Mutating a nanobody against an ArsR family regulator

The target is a bacterial ArsR family transcriptional regulator: MNDQCCQIFHALGDKTRLKILELLKEKEICVTDICTHFDMTQPSISHHLDILKRAGLVSSEKRGREVYYTFKKDILVECCGKQFSVFDLALKPK

The starting binder is a nanobody, numbered sequentially along its chain: QVQLQESGGGLEQAGDSLRLSCAASGLTDSDYYMGWFRQAPGKEREFVAYINWKDGSTYYTNSVKGRFTISRDNAKNTVYLQMNSLKPEDTAVYYCARMRIEFLGGGLFLYIYWGQGTQVTVSS

Computed backbone of the complex, before any changes:
């Protein structure tokens, strides 16, 4: 497992970050709208988004006064494809 | 069960083109990704390209952008890889893969089904 894959699995080890990725699975969403799904402050959510972004799992784009986030599924698929030939991968944080 | 059958591999010269096909069976929905990985001798398997079956979005590794094109035929559950401007560095076994991401019970699940592989050899 290379350093990028290690960073990816670390980033996936949190329930909040997995929920953020679930929200982003179907469409890009701005940070304001992401925050509406949590009982957390926006700085707290932005911290999680930074962790995901550093791992390459999300990208961001400023559009007007909002910052939109996109789930980079290709990074996850690429990392897991190197590690597995047949088996499913399941990640469930405690 | 999902089964994947690759075809179209072969011997080509640098600069030539080749088209790979992968037919899938046993699929019941469109919430998955299909694409190609490759493995050169003595190297790790690497991502090449995939397509999101639900919306048709495509993704490519940098080394093939502008040369390779992934496409699909929804009616045949078939994905294609058009490989243009082939280089000796493209020599590898090419594997078709079907991938599905699910979020269940607070966890993330990635299911990957692999084809058997098809050899592509590019000589200078």
């Amino acid at each position: 497992m290379n350093d990028q894959c290690c960073q990816i699995f670390h980033a996936l080890g949190d329930k909040t970050r997995l929920k953020i990725l679930e929200l982003l699975k179907e469409k890009e969403i701005c940070v304001t709208d992401i925050c509406t799904h949590f009982d957390m402050t926006q700085p707290s959510i932005s911290h999680h988004l930074d962790i995901l972004k550093r791992a390459g799992l999300v990208s961001s784009e400023k559009r007007g006064r909002e910052v939109y986030y996109t789930f980079k599924k290709d990074i996850l698929v690429e990392c897991c494809g190197k590690q597995f030939s047949v088996f499913d991968l399941a990640l469930k944080p405690k | 069960q999902v089964q994947l059958q690759e075809s179209g591999g072969g011997l080509e010269q640098a600069g030539d083109s080749l088209r790979l096909s992968c037919a899938a069976s046993g699929l019941t929905d469109s919430d998955y990704y299909m694409g190609w990985f490759r493995q050169a001798p003595g190297k790790e398997r690497e991502f090449v390209a995939y397509i999101n079956w639900k919306d048709g979005s495509t993704y490519y590794t940098n080394s093939v952008k502008g040369r390779f094109t992934i496409s699909r035929d929804n009616a045949k559950n078939t994905v294609y890889l058009q490989m243009n401007s082939l280089k000796p560095e493209d020599t590898a076994v090419y594997y078709c893969a079907r991938m599905r991401i699910e979020f269940l019970g607070g966890g993330l699940f990635l299911y990957i089904y692999w084809g058997q592989g098809t050899q592509v050899t590019v000589s200078s």

All structures and outcomes here are computed predictions, and none is confirmed by experiment.

1. Is it true, as my colleague thinks, that the F109K variant is predicted to bind more poorly than the starting binder? Yes, your colleague is right. Binder F109, in CDR3, rests against target A90, and with lysine the binder has no reliable placement. Losing the ring's nonpolar contact may be the cause. The starting binder remains the parent sequence.

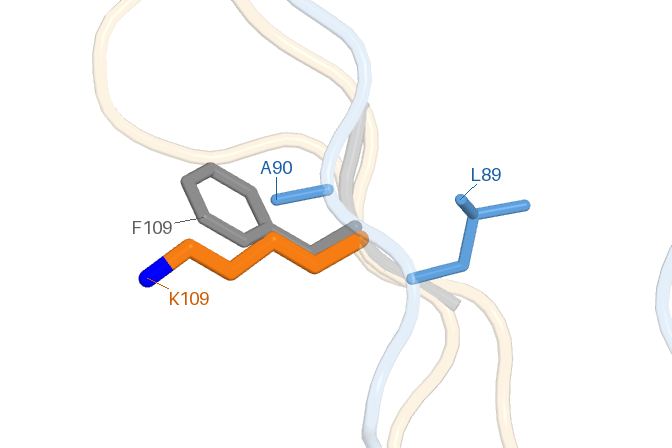
F109K beside target L89 and A90, with the old side chain gray, the new one orange and target residues blue. In every panel, a dashed line is a polar contact in that particular model; only those that persist from model to model count as bonds in the text.

2. Can you tell me, please, whether predicted binding gets worse or better with Y33G+Y59G+F103L? Worse, most likely. Binder Y33 (CDR1) lies against target K73, Y59 (CDR2) against target D74, and F103 (CDR3) against target L21, E22, K25 and F71. Three rings go at once and the modelled complex becomes uncertain, so the blame cannot be divided.

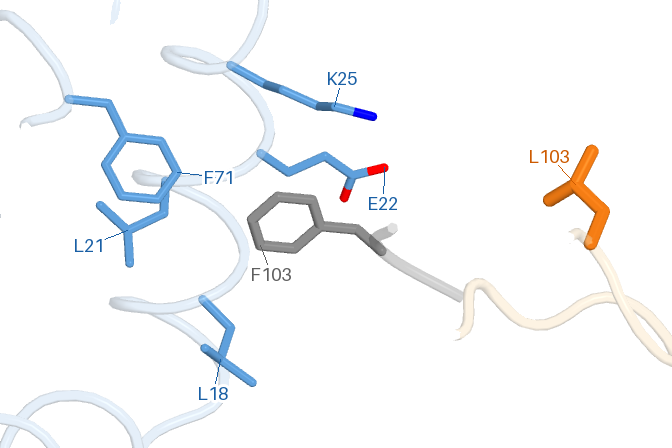
F103L, laid onto the earlier design's pose, with target L18, L21, E22, K25 and F71.

3. Could you let me know whether F109Y tends to improve or spoil predicted binding? It seems to do neither, and the parent sequence stands. Tyrosine meets target A90 just as phenylalanine does, which suggests that this site has room for a hydroxyl but gains nothing from it.

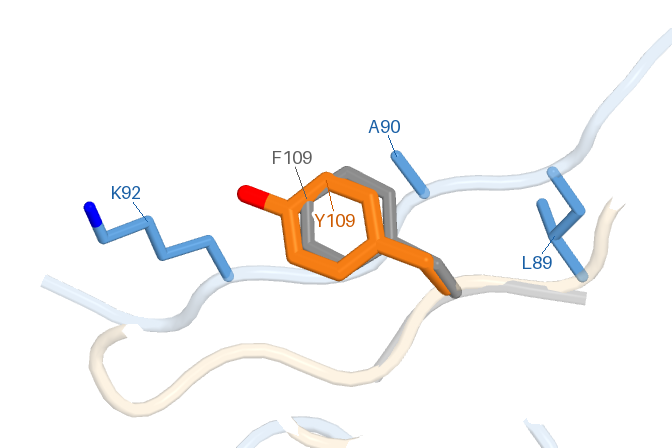
F109Y beside target L89, A90 and K92.

4. Is my colleague right that Y59S is predicted to bind more poorly than the parent sequence? No, it is predicted to bind more strongly, and it becomes the parent sequence. The CDR2 tyrosine leans on target D74, whereas serine only grazes target E78. Binder Y33 gains a hydrogen bond to the backbone of target D74. Meanwhile binder F47 and Y50 lose their packing on target E78 and D74 respectively, and the backbone of binder I101 loses a hydrogen bond to target K25. A smaller side chain may let nearby polar groups settle better around the target's aspartate.

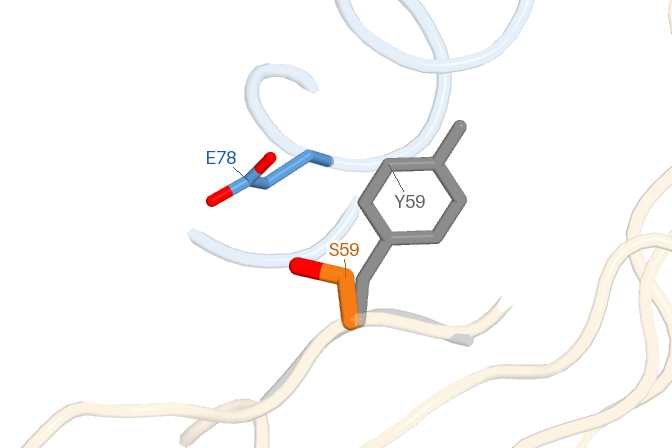
Y59S near target E78, with the old binder laid onto the new pose.

5. Does predicted binding get worse or better with S59H+G106P+Y111F? Worse, most likely. Binder S59 just brushes target E78, G106 in CDR3 brushes target L18, and binder Y111 has no lasting partner. The variant finds no dependable pose. Histidine may crowd its site, or proline may restrict the loop, but neither is tested alone.

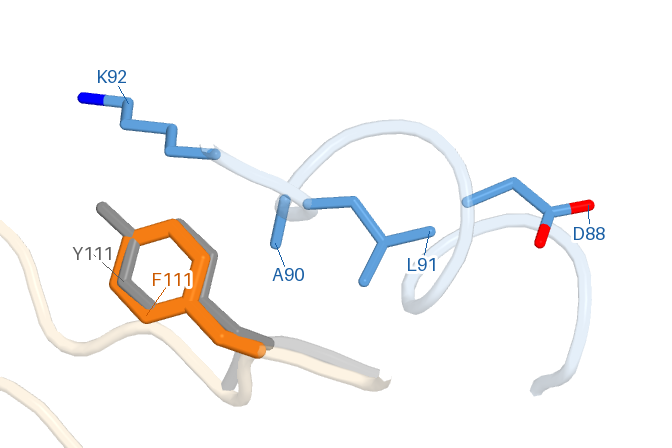
Y111F beside target D88, A90, L91 and K92.

6. I would appreciate your view: does G107A tend to improve or spoil predicted binding? It seems to do neither, and is not kept. Either residue at this CDR3 position only skims target L18. Binder F37, F47 and Y50 gain packing on target V77, E78 and D74, while binder D31 loses its salt bridge to target K73 and binder Y33 its hydrogen bonds to target D74. These shifts may offset each other.

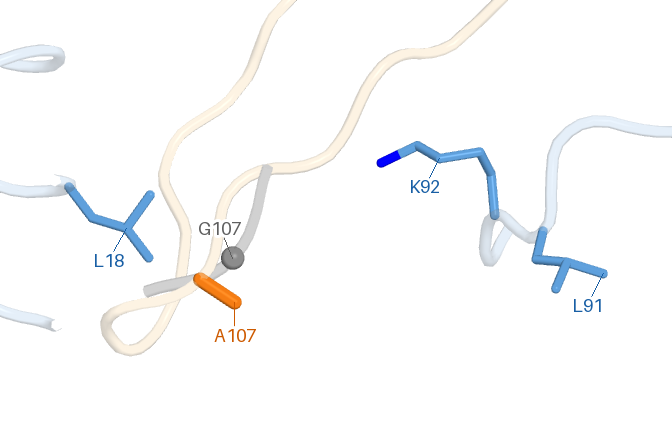
G107A beside target L18, L91 and K92.

7. My colleague expects S30N to bind more poorly than the parent sequence; is that so? No, predicted binding is comparable, and the parent sequence stays. Neither serine nor asparagine at this CDR1 position holds a contact with the target. Binder Y50 regains its packing on target D74, to no evident benefit.

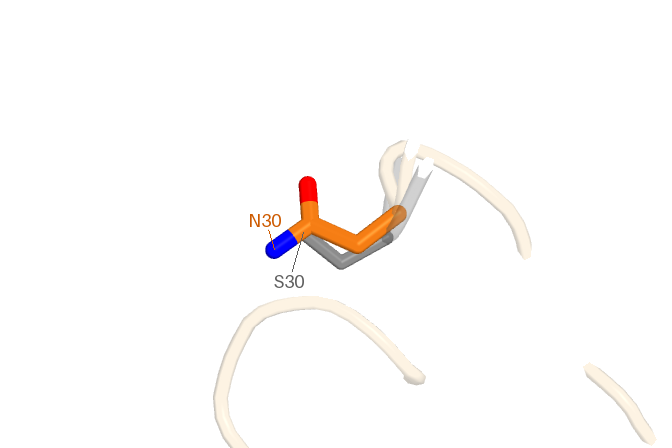
S30N, with no target residue close enough to be drawn.

8. Can you tell me whether F103Y makes predicted binding worse or better? Far worse, most likely. Binder F103 nestles among target L21, E22, K25 and F71, and with tyrosine no convincing complex emerges. The only addition is a hydroxyl, so the site is probably too tight for it, or buries it without a hydrogen-bond partner.

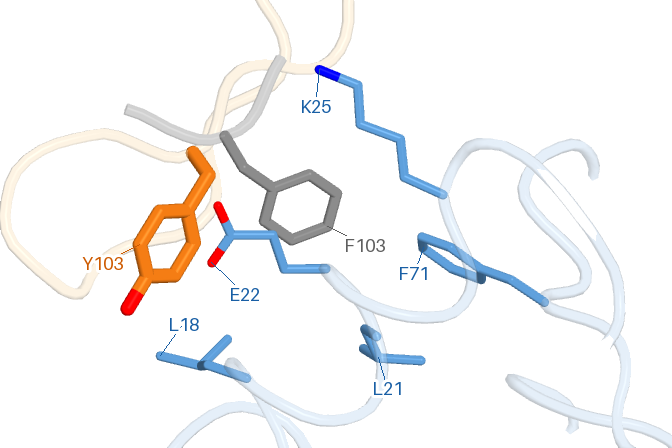
F103Y among target L18, L21, E22, K25 and F71.

9. Could you let me know whether D31S+L108Y+L110I tends to improve or spoil predicted binding? It tends to spoil it badly. Binder D31 in CDR1 forms salt bridges with target K25 and K73. In CDR3, L108 sits against target L18 and L76, and L110 against target C80. The variant cannot be placed with confidence. Lost charge pairing, a poorer fit where the leucines sit, or both could be responsible.

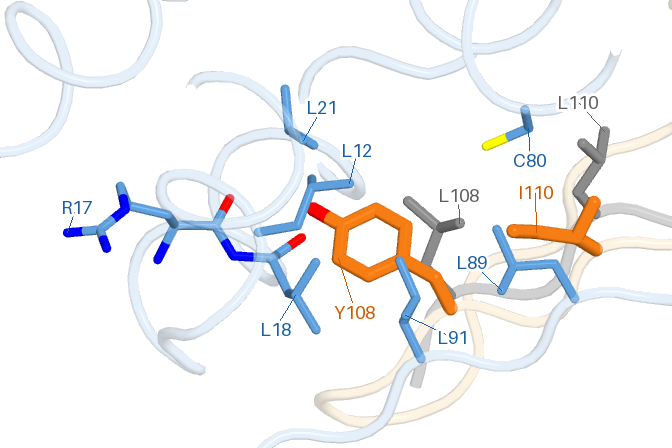
L108Y+L110I, laid onto the earlier design's pose, with target L12, R17, L18, L21, C80, L89 and L91.

10. Is it true, as my colleague thinks, that Y33N+Y50I+G106P weakens predicted binding? Yes, and by a wide margin. Binder Y33 lies across target K73, D74 and V77, and Y50 in CDR2 meets target E78. Both tyrosines also hydrogen-bond to target D74. The variant's pose is unresolved, but the shorter replacements probably cannot keep this network, and proline may add strain in CDR3.

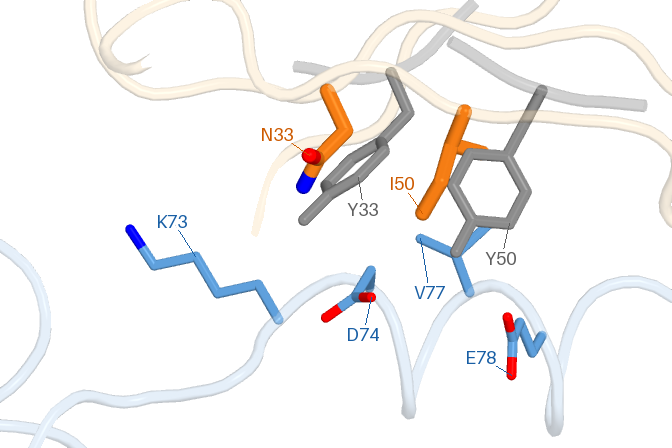
Y33N+Y50I beside target K73, D74, V77 and E78.

11. Is binding expected to get worse or better with G106L+F109V+L110A? Much worse, most likely, with no trustworthy pose. In the parent sequence, G106 only grazes target L18, and F109 target L89 and A90, while L110 presses on target C80. Alanine may leave a gap against that cysteine, though the other mutations could also distort the loop.

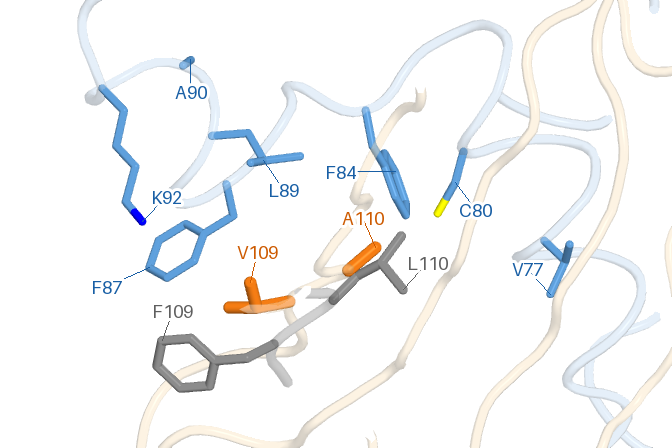
F109V+L110A with target V77, C80, F84, F87, L89, A90 and K92.

12. Would you tell me whether F103L on its own tends to improve or spoil predicted binding? It tends to spoil it, and the binder's position becomes uncertain. Leucine is hydrophobic too, but presumably cannot match the flat ring's fit against target L21, E22, K25 and F71. This mutation could account for at least part of the loss in variant 2.

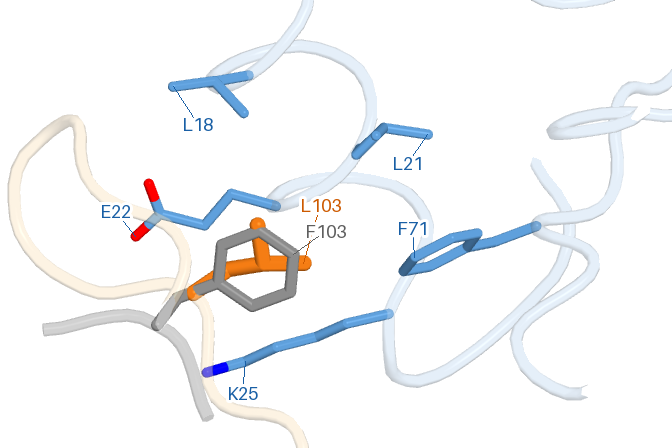
F103L among target L18, L21, E22, K25 and F71.

13. My colleague expects Y33P+F103L+G106S to bind more poorly than the parent sequence; do you agree? Yes, predicted binding is far poorer, and no clear complex forms. Proline cannot supply the hydrogen bonds that binder Y33 makes to target D74, and serine replaces a flexible glycine near target L18. The loss exceeds that of F103L alone, so one or both probably add harm.

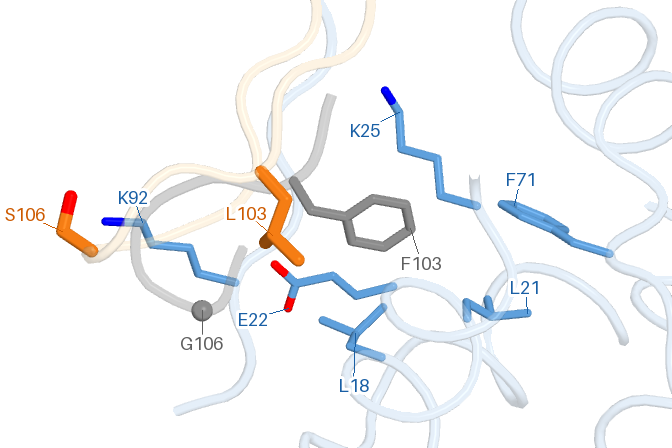
F103L+G106S, laid onto the earlier design's pose, with target L18, L21, E22, K25, F71 and K92.

14. Can you tell me, please, whether predicted binding gets worse or better with F103R+G107E+L108I? Far worse, most likely. Arginine replaces the ring lying on target L21 and F71, glutamate arrives near target L18, and isoleucine reshapes the side chain that meets target L18 and L76. Charges probably suit this largely nonpolar patch poorly, although there is no firm pose to confirm it.

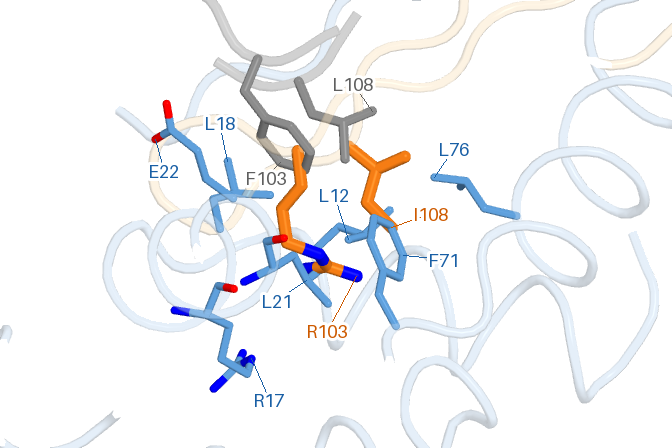
F103R+L108I, laid onto the earlier design's pose, with target L12, R17, L18, L21, E22, F71 and L76.

15. Does Y33V+N52R+L104Y tend to improve or spoil predicted binding? It tends to spoil it, leaving the docking in doubt. Binder Y33 and N52 (CDR2) both hydrogen-bond to target D74, while binder L104 has no regular contact. Valine's side chain cannot make such bonds, and arginine may be too long here despite its complementary charge.

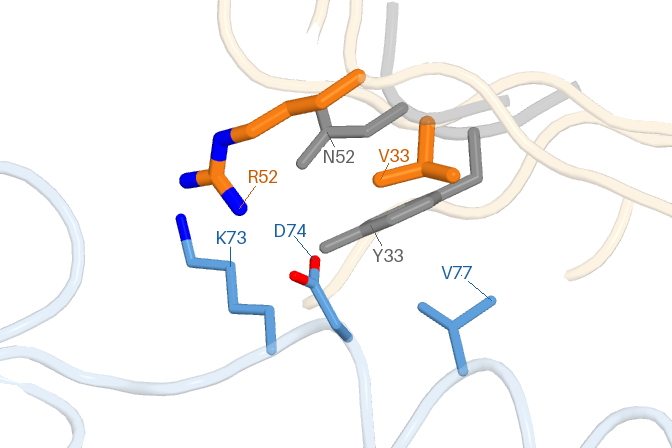
Y33V+N52R beside target K73, D74 and V77.

16. Is my colleague right that S57P+E102P+L108Y is predicted to bind more poorly than the parent sequence? Yes, far more poorly, and without a settled pose. Binder S57 in CDR2 hydrogen-bonds to target D74, E102 in CDR3 skims target K25, and L108 rests on target L18 and L76. Prolines could bend both loops. L108Y also appears in variant 9, which makes it a suspect without isolating it.

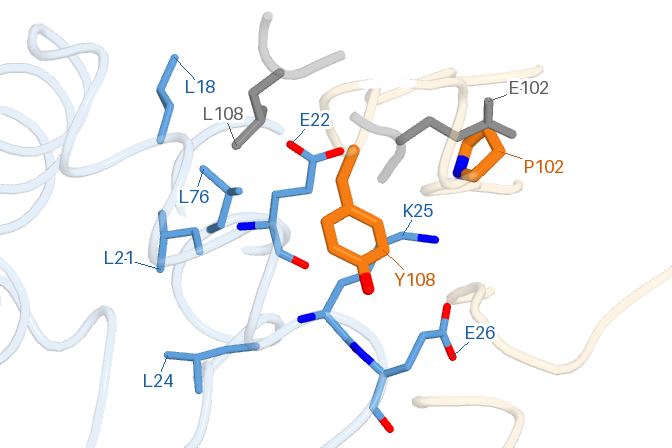
E102P+L108Y, laid onto the earlier design's pose, with target L18, L21, E22, L24, K25, E26 and L76.

17. Can you tell me whether predicted binding gets worse or better with D55T+F109K+Y111R? Far better, most likely, and this variant becomes the parent sequence. Where binder F109 only brushes target L89 and A90, K109 forms a salt bridge with target D88 and lies against A90. Binder positions 55 and 111 make no steady contact before or after. Binder S59 gains a hydrogen bond to target E78, and framework F37 leaves target G81. Each mutation makes the binder more positive, which may suit the target's acidic D74, E78 and D88. Yet F109K alone lowers predicted binding in variant 1, so any benefit from lysine seems to depend on its companions or on Y59S.

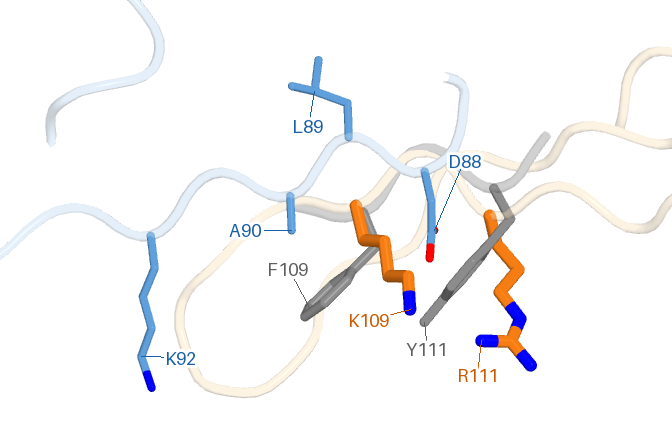
F109K+Y111R beside target D88, L89, A90 and K92.

18. Could you let me know whether S57Y tends to improve or spoil predicted binding? It seems to do neither, and is not kept. Binder S57 hydrogen-bonds to target D74, whereas tyrosine lies against the same residue, apparently an even exchange.

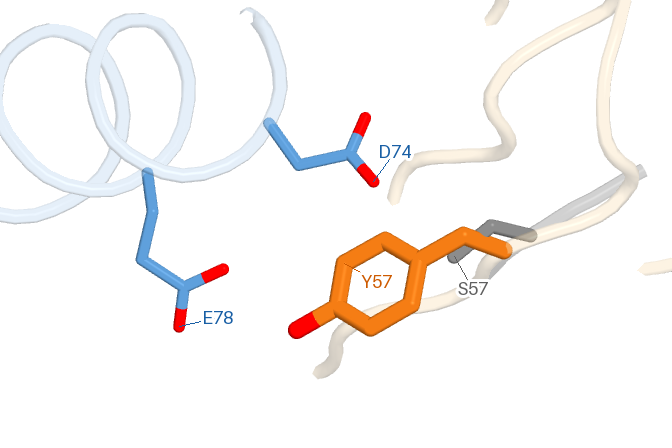
S57Y beside target D74 and E78.

The best design overall carries D55T+Y59S+F109K+Y111R and is predicted to bind far better than the starting binder, with moderate confidence in its modelled interface: QVQLQESGGGLEQAGDSLRLSCAASGLTDSDYYMGWFRQAPGKEREFVAYINWKTGSTSYTNSVKGRFTISRDNAKNTVYLQMNSLKPEDTAVYYCARMRIEFLGGGLKLRIYWGQGTQVTVSS

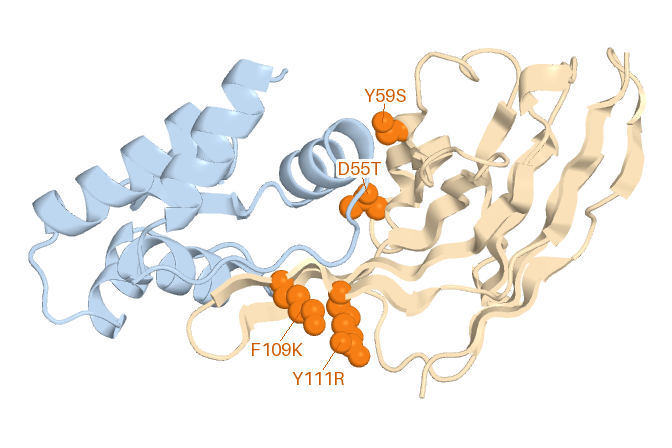
The final complex, with the target pale blue, the binder pale orange and side chains that differ from the start as orange spheres.

What, then, does this target want from a binder? The predictions favor a hydrophobic CDR3 built around phenylalanine at 103, facing target L21, E22, K25 and F71. Both leucine and tyrosine fall short there. The best design also keeps I101 against target K73, L76 and V77, L108 against target L18 and L76, and L110 against target C80, though none is tested alone.

The predictions also favor hydrogen-bonding side chains around target D74, notably binder Y33 and N52, while position 57 accepts serine or tyrosine. Binder D31 supplies an acid for target K25 and K73, Y50 covers target V77 and E78, and a small serine at 59 is preferred to tyrosine. Lysine at 109, facing target D88, is favored only as part of the combination with T55, S59 and R111.

The changes to avoid are replacing F103 and, on the weaker evidence of combined mutations, removing Y33, reshaping L108 or L110, or putting proline into the binding loops.